A phenylalanine, flanked by aliphatic side chains and ringed by polar and charged ones, marks this largely helical site on GbsR, a MarR-family DNA-binding transcriptional regulator from Flavobacteriaceae.

Target sequence: MQYDQRLVDLFQDYCAHHELVYHFSPLTAQIYTYIMFNNNRDGVTFDELVEKLNASKSSVSTSLNLLISNNQIEHFNKIDERKRFFRLNPNYITIRLQLIKDLLDREQILSLKMKNYLEEGIINSNNCQGKMNLYIEHLEESISQLTKTIEKLKSTN

Starting minibinder, 67 residues: MKMTKKELIAELNKIAKELAKYSKKGRYARLVYSIYIKMYEKDEMSEERFSEILQSVKEELEEAKKQ

In silico complex, binder last:
């Protein structure tokens, strides 16, 4: 049953990834990953999450509120049902790329300031200006590519 | 006697919940098996495939109990 183990391993790897890149608690990462793997229009309920994760109602609620505040998930109601459902934000890939782009934008600003200080002699360097220039060029190209991809995603339904 | 669709789903739910008690990986597996249950409920997975998963999870539980 190697196929079943591979999906479990992927789920586990995504949980670890979400802990790392979003600084999520293990519970929040499991909730987000579970919702992501249930990527369907039906969503999941609060009670389902409490039961399947064997977690307190208060901890599940805290995790869901965080995910909503990050725009990573959204809640909705179904016609003729009183239960609230949660699903992945349909723009989650765009949101992910925008976060990456924002980090690179910030690093580019800082790198240009550092380059200027090195050129002005404010900070001594062991002749690293060539690597700094290559890195700044890389940041420019990466930001441009991310911008193009984000624009394509926003024009795709 | 052949188990009904509802009985197969209930059995996988039961076994996956028990497996989750033995390890952190078992807890992750339970979450994945809940996804398989949803797929089977929606007829997006054959009974043959679901039964294979159920048997695999039974074997995992028996192995976990030995440790």
């Amino acid at each position: 049953m190697q196929y079943d183990q591979r999906l479990v391993d992927l789920f586990q790897d995504y949980c670890a990834h979400h802990e790392l890149v979003y600084h999520f608690s293990p519970l929040t990462a499991q909730i987000y990953t579970y919702i992501m793997f249930n990527n369907n229009r039906d969503g999941v309920t609060f009670d389902e999450l409490v039961e399947k994760l064997n977690a307190s109602k208060s901890s599940v609620s805290t995790s869901l509120n965080l995910l909503i505040s990050n725009n990573q998930i959204e809640h909705f109601n179904k016609i003729d049902e009183r239960k609230r459902f949660f699903r992945l934000n349909p723009n989650y890939i765009t949101i992910r790329l925008q976060l990456i782009k924002d980090l690179l934008d910030r690093e580019q600003i800082l790198s240009l300031k550092m380059k200027n200080y090195l050129e002005e002699g404010i900070i001594n360097s062991n002749n690293c200006q060539g690597k700094m220039n290559l890195y700044i060029e890389h940041l420019e190209e990466s930001i441009s590519q991310l911008t193009k991809t984000i624009e394509k995603l926003k024009s795709t339904n | 006697m052949k188990m009904t669709k509802k009985e197969l789903i209930a059995e996988l739910n039961k076994i996956a919940k028990e497996l989750a008690k033995y390890s952190k990986k078992g807890r992750y597996a339970r979450l994945v098996y809940s996804i398989y249950i949803k797929m089977y409920e929606k007829d997006e997975m054959s009974e043959e495939r679901f039964s294979e998963i159920l048997q695999s999870v039974k074997e995992e539980l028996e192995e976990a109990k030995k440790q």

All structures and binding effects here are computed, and none has been tested experimentally. The binder meets the site mainly through helix 2. Each variant is compared with its parent, the best design so far. Residues belong to the binder unless marked as the target's.

What does A29R+I35S do? In helix 2, Ala29 rests against target Val8, and Ile35 against target Phe37 and Asn38.

Prediction: Computed binding goes down sharply, and the starting design remains the parent. The variant cannot be placed reliably on the target. Crowding by arginine or loss of isoleucine's nonpolar surface could be responsible.

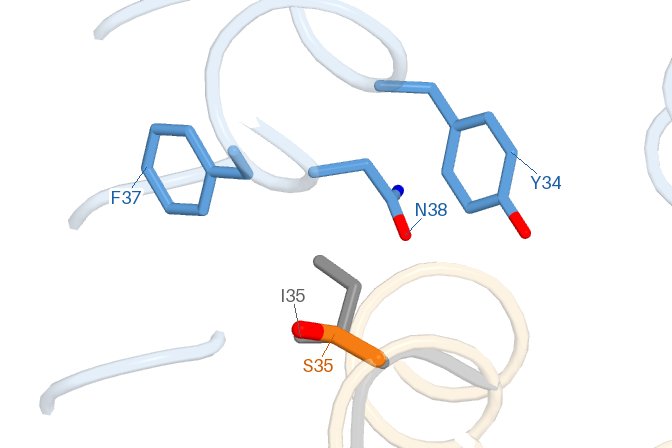
I35S is overlaid on the parent's pose, with the old side chain gray, the new one orange, and target Tyr34, Phe37 and Asn38 blue. The close-ups each come from a single predicted structure, whose polar contacts are dashed; the text counts only contacts that most of the models share.

How does K25R+E60F fare? Lys25 in helix 2 touches target Val8 and forms a salt bridge with target Asp9; Glu60 in helix 3 grazes target Gln5.

Prediction: The modelled interaction gets stronger, making this the parent. Arg25 keeps lysine's contacts and hydrogen-bonds to target Gln5, against which Phe60 now packs. Arginine's extra donors or the aromatic surface may outweigh the salt bridge lost between Arg49 and target Asp4.

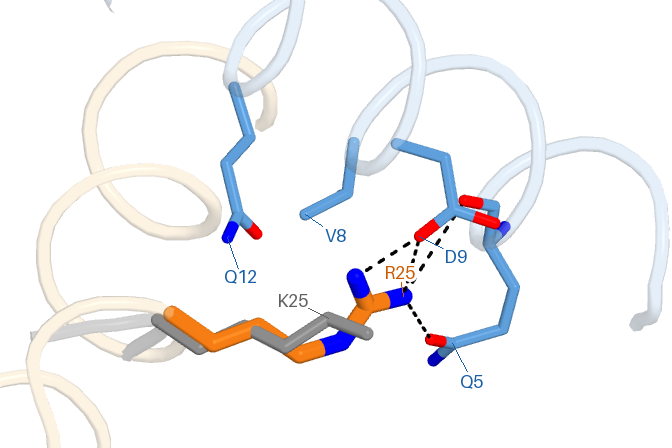
K25R is shown with target Gln5, Val8, Asp9 and Gln12.

What follows from L31P+Y36R? In helix 2, Leu31 nestles among target Phe11, Tyr34, Lys52 and Leu53, while Tyr36 meets target Tyr3 and Leu7.

Prediction: Predicted affinity falls steeply, and the parent stays. No dependable bound arrangement emerges. Proline may disrupt the helix, and arginine would bring charge to a nonpolar contact.

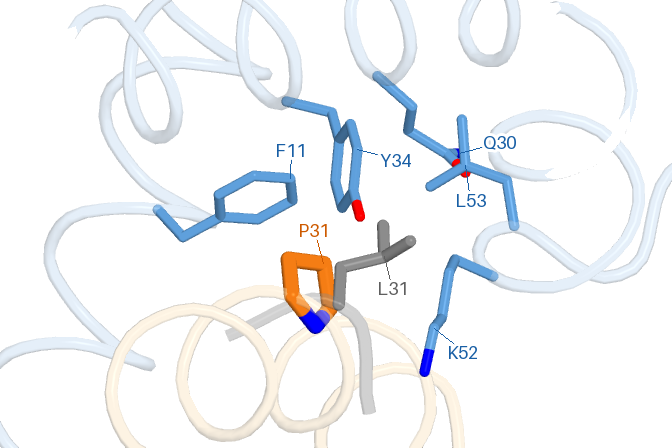
L31P appears among target Phe11, Tyr34, Lys52 and Leu53.

What about R30Y+K42E, both in helix 2? Arg30 lies against the similarly charged target Lys52, and Lys42 pairs with target Asp42.

Prediction: Predicted binding is improved, and both substitutions carry forward. Tyr30 contacts target Lys52, Glu42 forms a salt bridge with target Arg41, and Lys38 also reaches that arginine. Relief of repulsion, the new charge pairing or both may contribute.

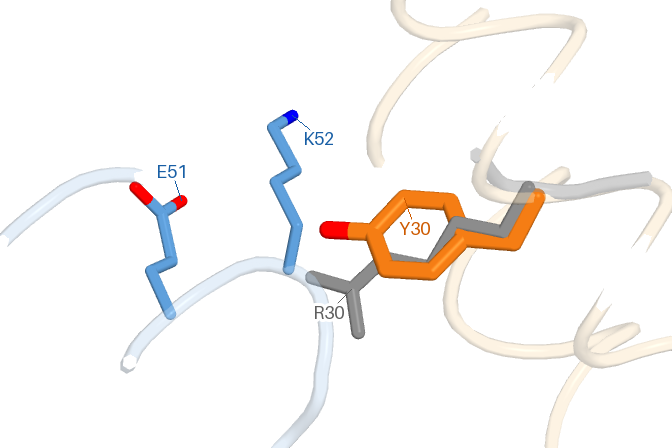
R30Y is drawn beside target Glu51 and Lys52.

How does I53V+E59D compare? Neither Ile53 nor Glu59, in helix 3, touches the target consistently.

Prediction: Computed binding stays about level, so the parent is kept. Val53 brushes target Asp4, and Tyr36 gains a hydrogen bond to that aspartate without evident benefit. Asp59 finds no lasting partner.

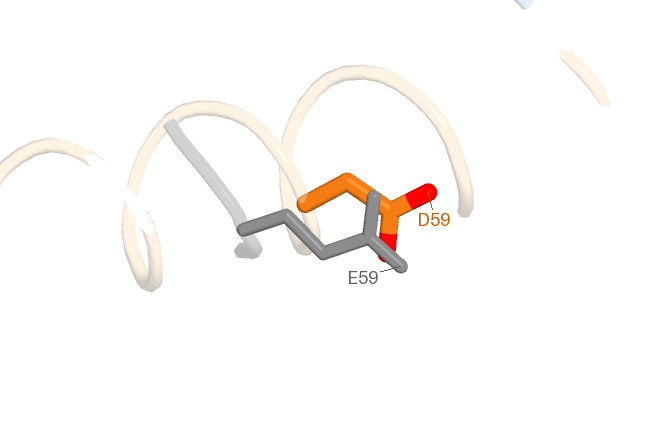
E59D is shown with no target residue near enough to draw.

What happens with Y36M+I53V? Tyr36 lies against target Asp4 and Leu7 in this parent, while Ile53 lacks a steady contact.

Prediction: Predicted affinity rises, and this becomes the parent. Met36 spans target Tyr3, Asp4 and Leu7, Val53 settles against target Asp4, and Ser56 hydrogen-bonds to target Gln2. Flexible methionine may fit better than a rigid ring. I53V brought no gain alongside E59D, but could cooperate here.

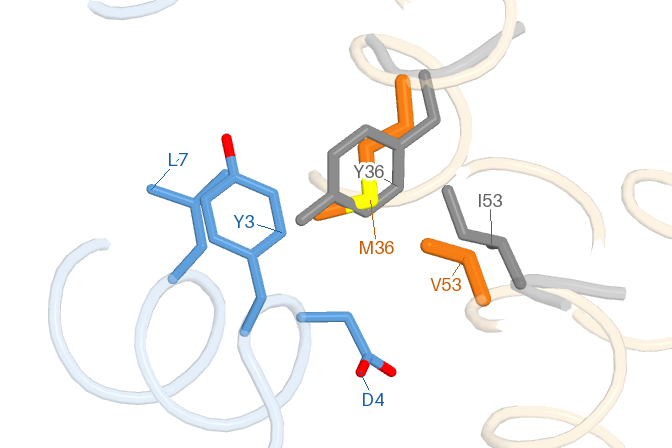
Y36M+I53V is shown with target Tyr3, Asp4 and Leu7.

What does Y33W+E42M do? Tyr33 in helix 2 both packs against and hydrogen-bonds to target Asp4; Glu42 now only skims target Arg41.

Prediction: The predicted effect is negative, and neither substitution is kept. Met42 leans on target Arg41, and Trp33 retains the hydrogen bond but not the packing. Ser56 also loses its bond to target Gln2. The larger ring may fit less well.

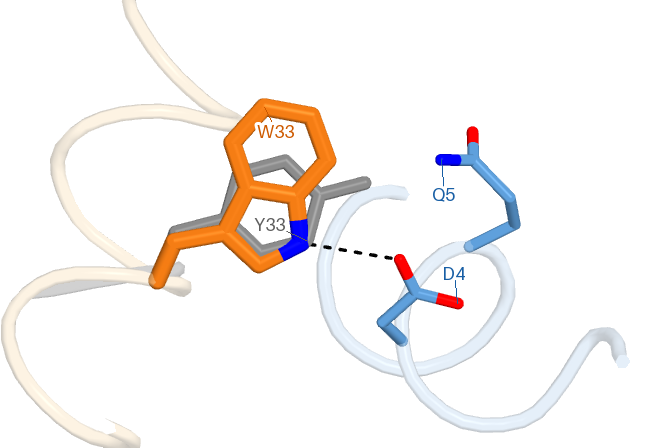
Y33W appears beside target Asp4 and Gln5.

How does A29V+S56D fare? Ala29 touches target Val8, and Ser56 in helix 3 hydrogen-bonds to target Gln2 and Asp4.

Prediction: Predicted binding is essentially unchanged, leaving the parent in place. Val29 keeps alanine's contact, while Asp56 meets target Met1 but sits near the negative target Asp4. New contacts from Arg27 to target Lys52 and Leu53 may offset repulsion and lost hydrogen bonds.

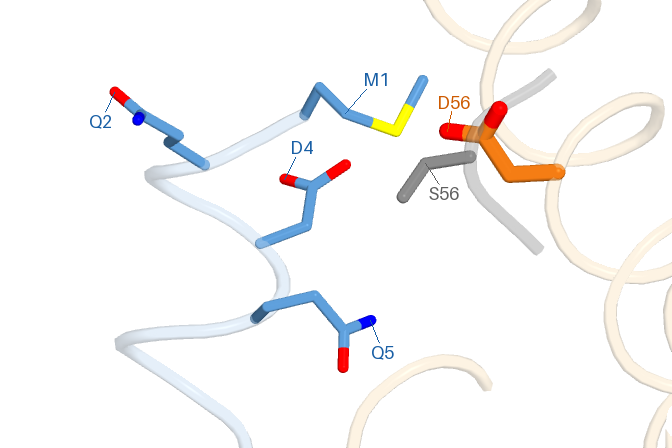
S56D is drawn with target Met1, Gln2, Asp4 and Gln5.

What comes of R25K+E42L? Arg25 engages target Gln5, Val8 and Asp9, while Glu42 grazes target Arg41.

Prediction: The modelled interaction gets weaker, so the parent stays. Lys25 preserves the packing and salt bridge but drops the hydrogen bonds to target Gln5. Leu42 merely brushes target Asn40 and Asp42. As with the earlier K25R variant, this suggests that arginine offers more than charge, though neither comparison isolates it.

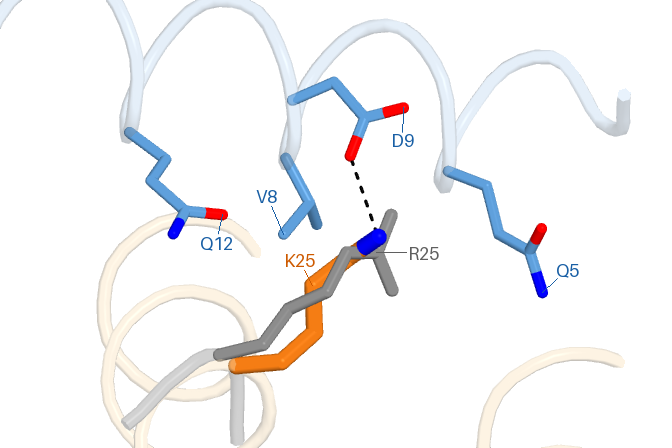
R25K is shown with target Gln5, Val8, Asp9 and Gln12.

What about L31Y+K38Q? Leu31 sits among target Phe11, Tyr34, Lys52 and Leu53. Lys38 in helix 2 hydrogen-bonds to target Asn38 and forms a salt bridge with target Glu48.

Prediction: Computed binding goes far down, and the variant is dropped. Tyr31 hydrogen-bonds to target Gln30 but leaves target Lys52. Gln38 trades lysine's polar contacts for packing against target Arg41. Both the bulkier ring and the missing charge are plausible causes.

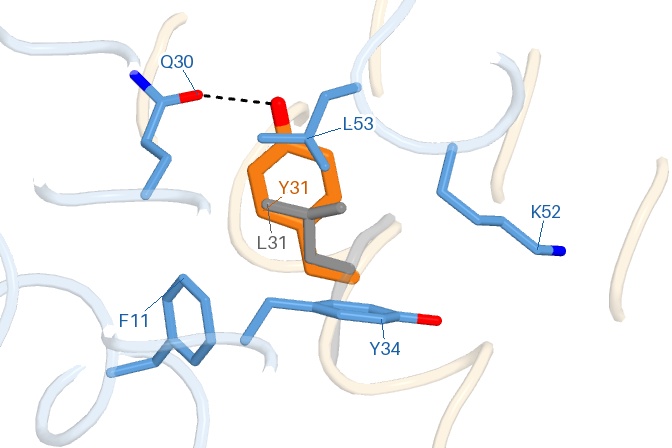
L31Y appears among target Phe11, Gln30, Tyr34, Lys52 and Leu53.

How does Y28I+Y33W compare? Tyr28 in helix 2 covers target Phe11, Gln12, Cys15 and Gln30; Tyr33 lies against target Asp4 and hydrogen-bonds to it.

Prediction: Predicted binding is reduced, and the parent stands. Ile28 no longer reaches target Cys15, and Trp33 again keeps only the hydrogen bond. Poorer packing at either position could explain this.

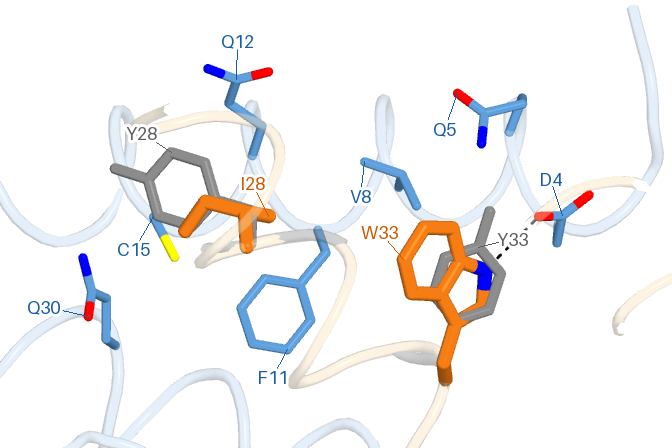
Y28I+Y33W is drawn with target Asp4, Phe11, Gln12, Cys15 and Gln30.

What does E44A+R49Y do? Glu44, in a loop, forms a salt bridge with target Arg41, and Arg49 in helix 3 skims target Tyr3.

Prediction: Predicted affinity holds roughly steady, so nothing carries forward. Ala44 loses the bridge, and Tyr49 only grazes target Tyr3 and Asp4. This pairing between loops may be worth little.

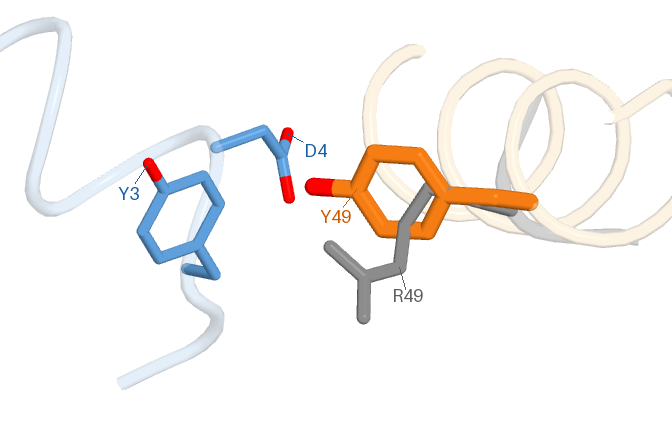
R49Y is shown beside target Tyr3 and Asp4.

What follows from L31Y+M36K? Leu31 occupies the patch around target Phe11, and Met36 lies across target Tyr3, Asp4 and Leu7.

Prediction: The predicted effect is strongly negative, and the parent is retained. The complex is too uncertain to assign contacts. Tyrosine may crowd its patch, while lysine would put charge beside target Leu7.

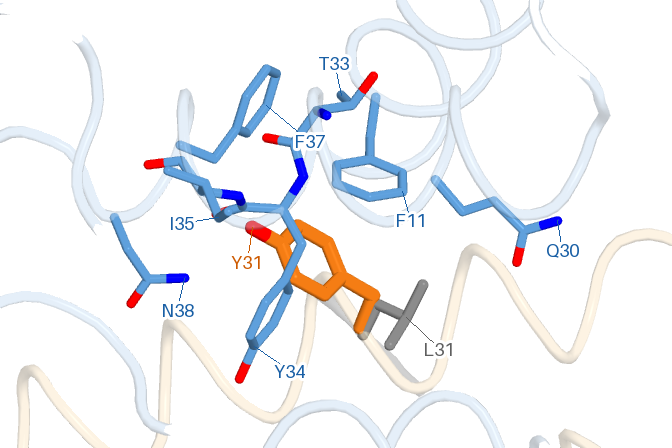
L31Y is overlaid on the parent's pose near target Phe11, Gln30, Tyr34 and Phe37.

How does A29V+K38N fare? Ala29 meets target Val8, while Lys38 links target Asn38 and Glu48.

Prediction: The modelled interaction gets much weaker, so the parent stays. Asn38 touches target Arg41 instead of lysine's partners, and Ile35 pulls away from target Tyr34 and Asn38. Since A29V was tolerated alongside S56D, losing lysine is the likelier explanation, though it is not tested alone.

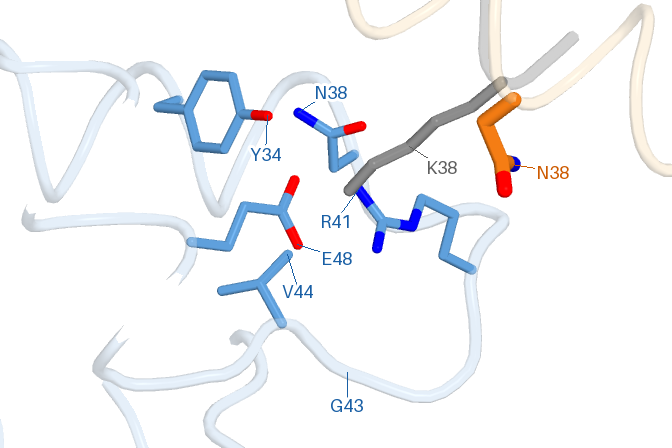
K38N appears with target Tyr34, Asn38, Arg41 and Glu48.

What happens with L31A+K38Q? Leu31 contacts target Phe11, Tyr34, Lys52 and Leu53, and Lys38 bonds to target Asn38 and Glu48.

Prediction: Predicted affinity falls a long way, and both substitutions are discarded. Ala31 no longer reaches target Lys52 or Leu53, and Gln38 again rests on target Arg41. An underfilled patch and a missing salt bridge may both matter.

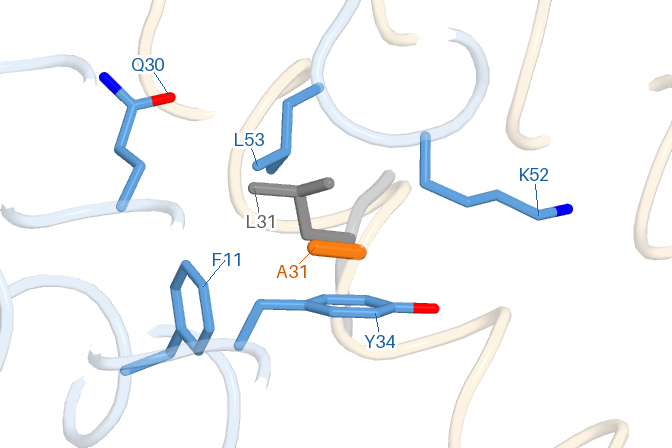
L31A is drawn among target Phe11, Tyr34, Lys52 and Leu53.

What about E44Q+E59K? Glu44 pairs with target Arg41, while Glu59 lightly touches target Gln2.

Prediction: The predicted effect is about neutral, and the parent remains. Neither new side chain holds a steady contact, again suggesting that the loop's salt bridge is dispensable.

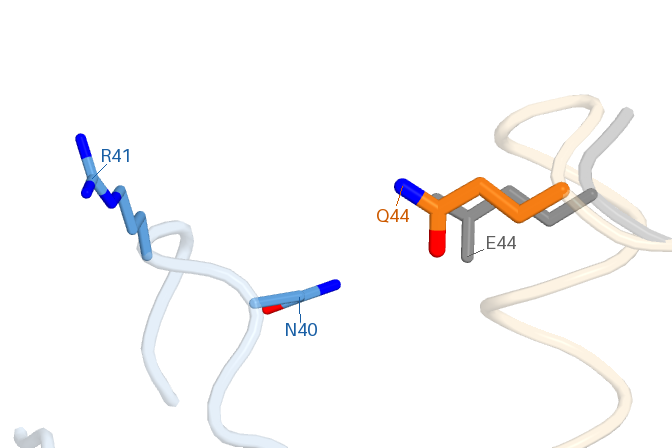
E44Q is shown near target Asn40 and Arg41.

How does I35F+F60Q compare? Ile35 lies against target Tyr34, Phe37 and Asn38, and Phe60 against target Gln5.

Prediction: Computed binding scarcely moves, so the parent is kept. Phe35 still contacts target Phe37 and Asn38, while Gln60 hydrogen-bonds to target Asp4. The ring apparently supplies adequate nonpolar surface, although opposing effects could cancel.

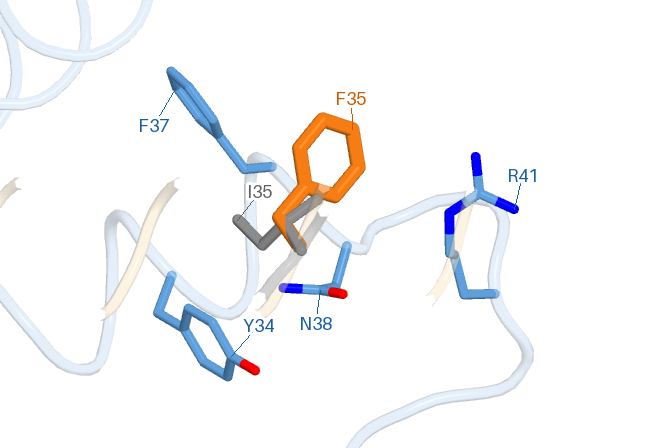
I35F appears beside target Tyr34, Phe37, Asn38 and Arg41.

The best design overall carries K25R+R30Y+Y36M+K42E+I53V+E60F. Its predicted binding is greatly improved over the start, and its interface is modelled with confidence.

Final sequence: MKMTKKELIAELNKIAKELAKYSKRGRYAYLVYSIMIKMYEEDEMSEERFSEVLQSVKEFLEEAKKQ

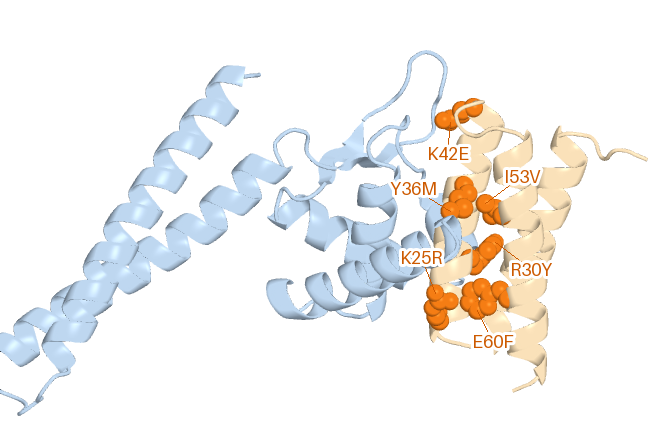
The whole final complex shows the target in pale blue and the binder in pale orange, with side chains that differ from the start as orange spheres.

Because substitutions come in pairs, preferences at single positions remain inferences. The predictions favor a helix with a closely fitted nonpolar face: Tyr28, Leu31 and the unvaried Val32 around target Phe11, a sizeable hydrophobic residue at 35 against target Phe37, and flexible Met36 beside target Leu7. Around that face, they favor long positive side chains, with Arg25 reaching target Gln5 and Asp9, and Lys38 reaching target Asn38 and Glu48. Tyrosine appears to suit position 30, beside target Lys52, and position 33, beside target Asp4. Binder positions 44, 49 and 59 look permissive.

The predictions disfavor variants that replace Leu31 with proline, alanine or tyrosine, exchange Lys38 for a neutral amide, put positive charge at 36, enlarge Tyr33 to tryptophan, or combine arginine at 29 with serine at 35.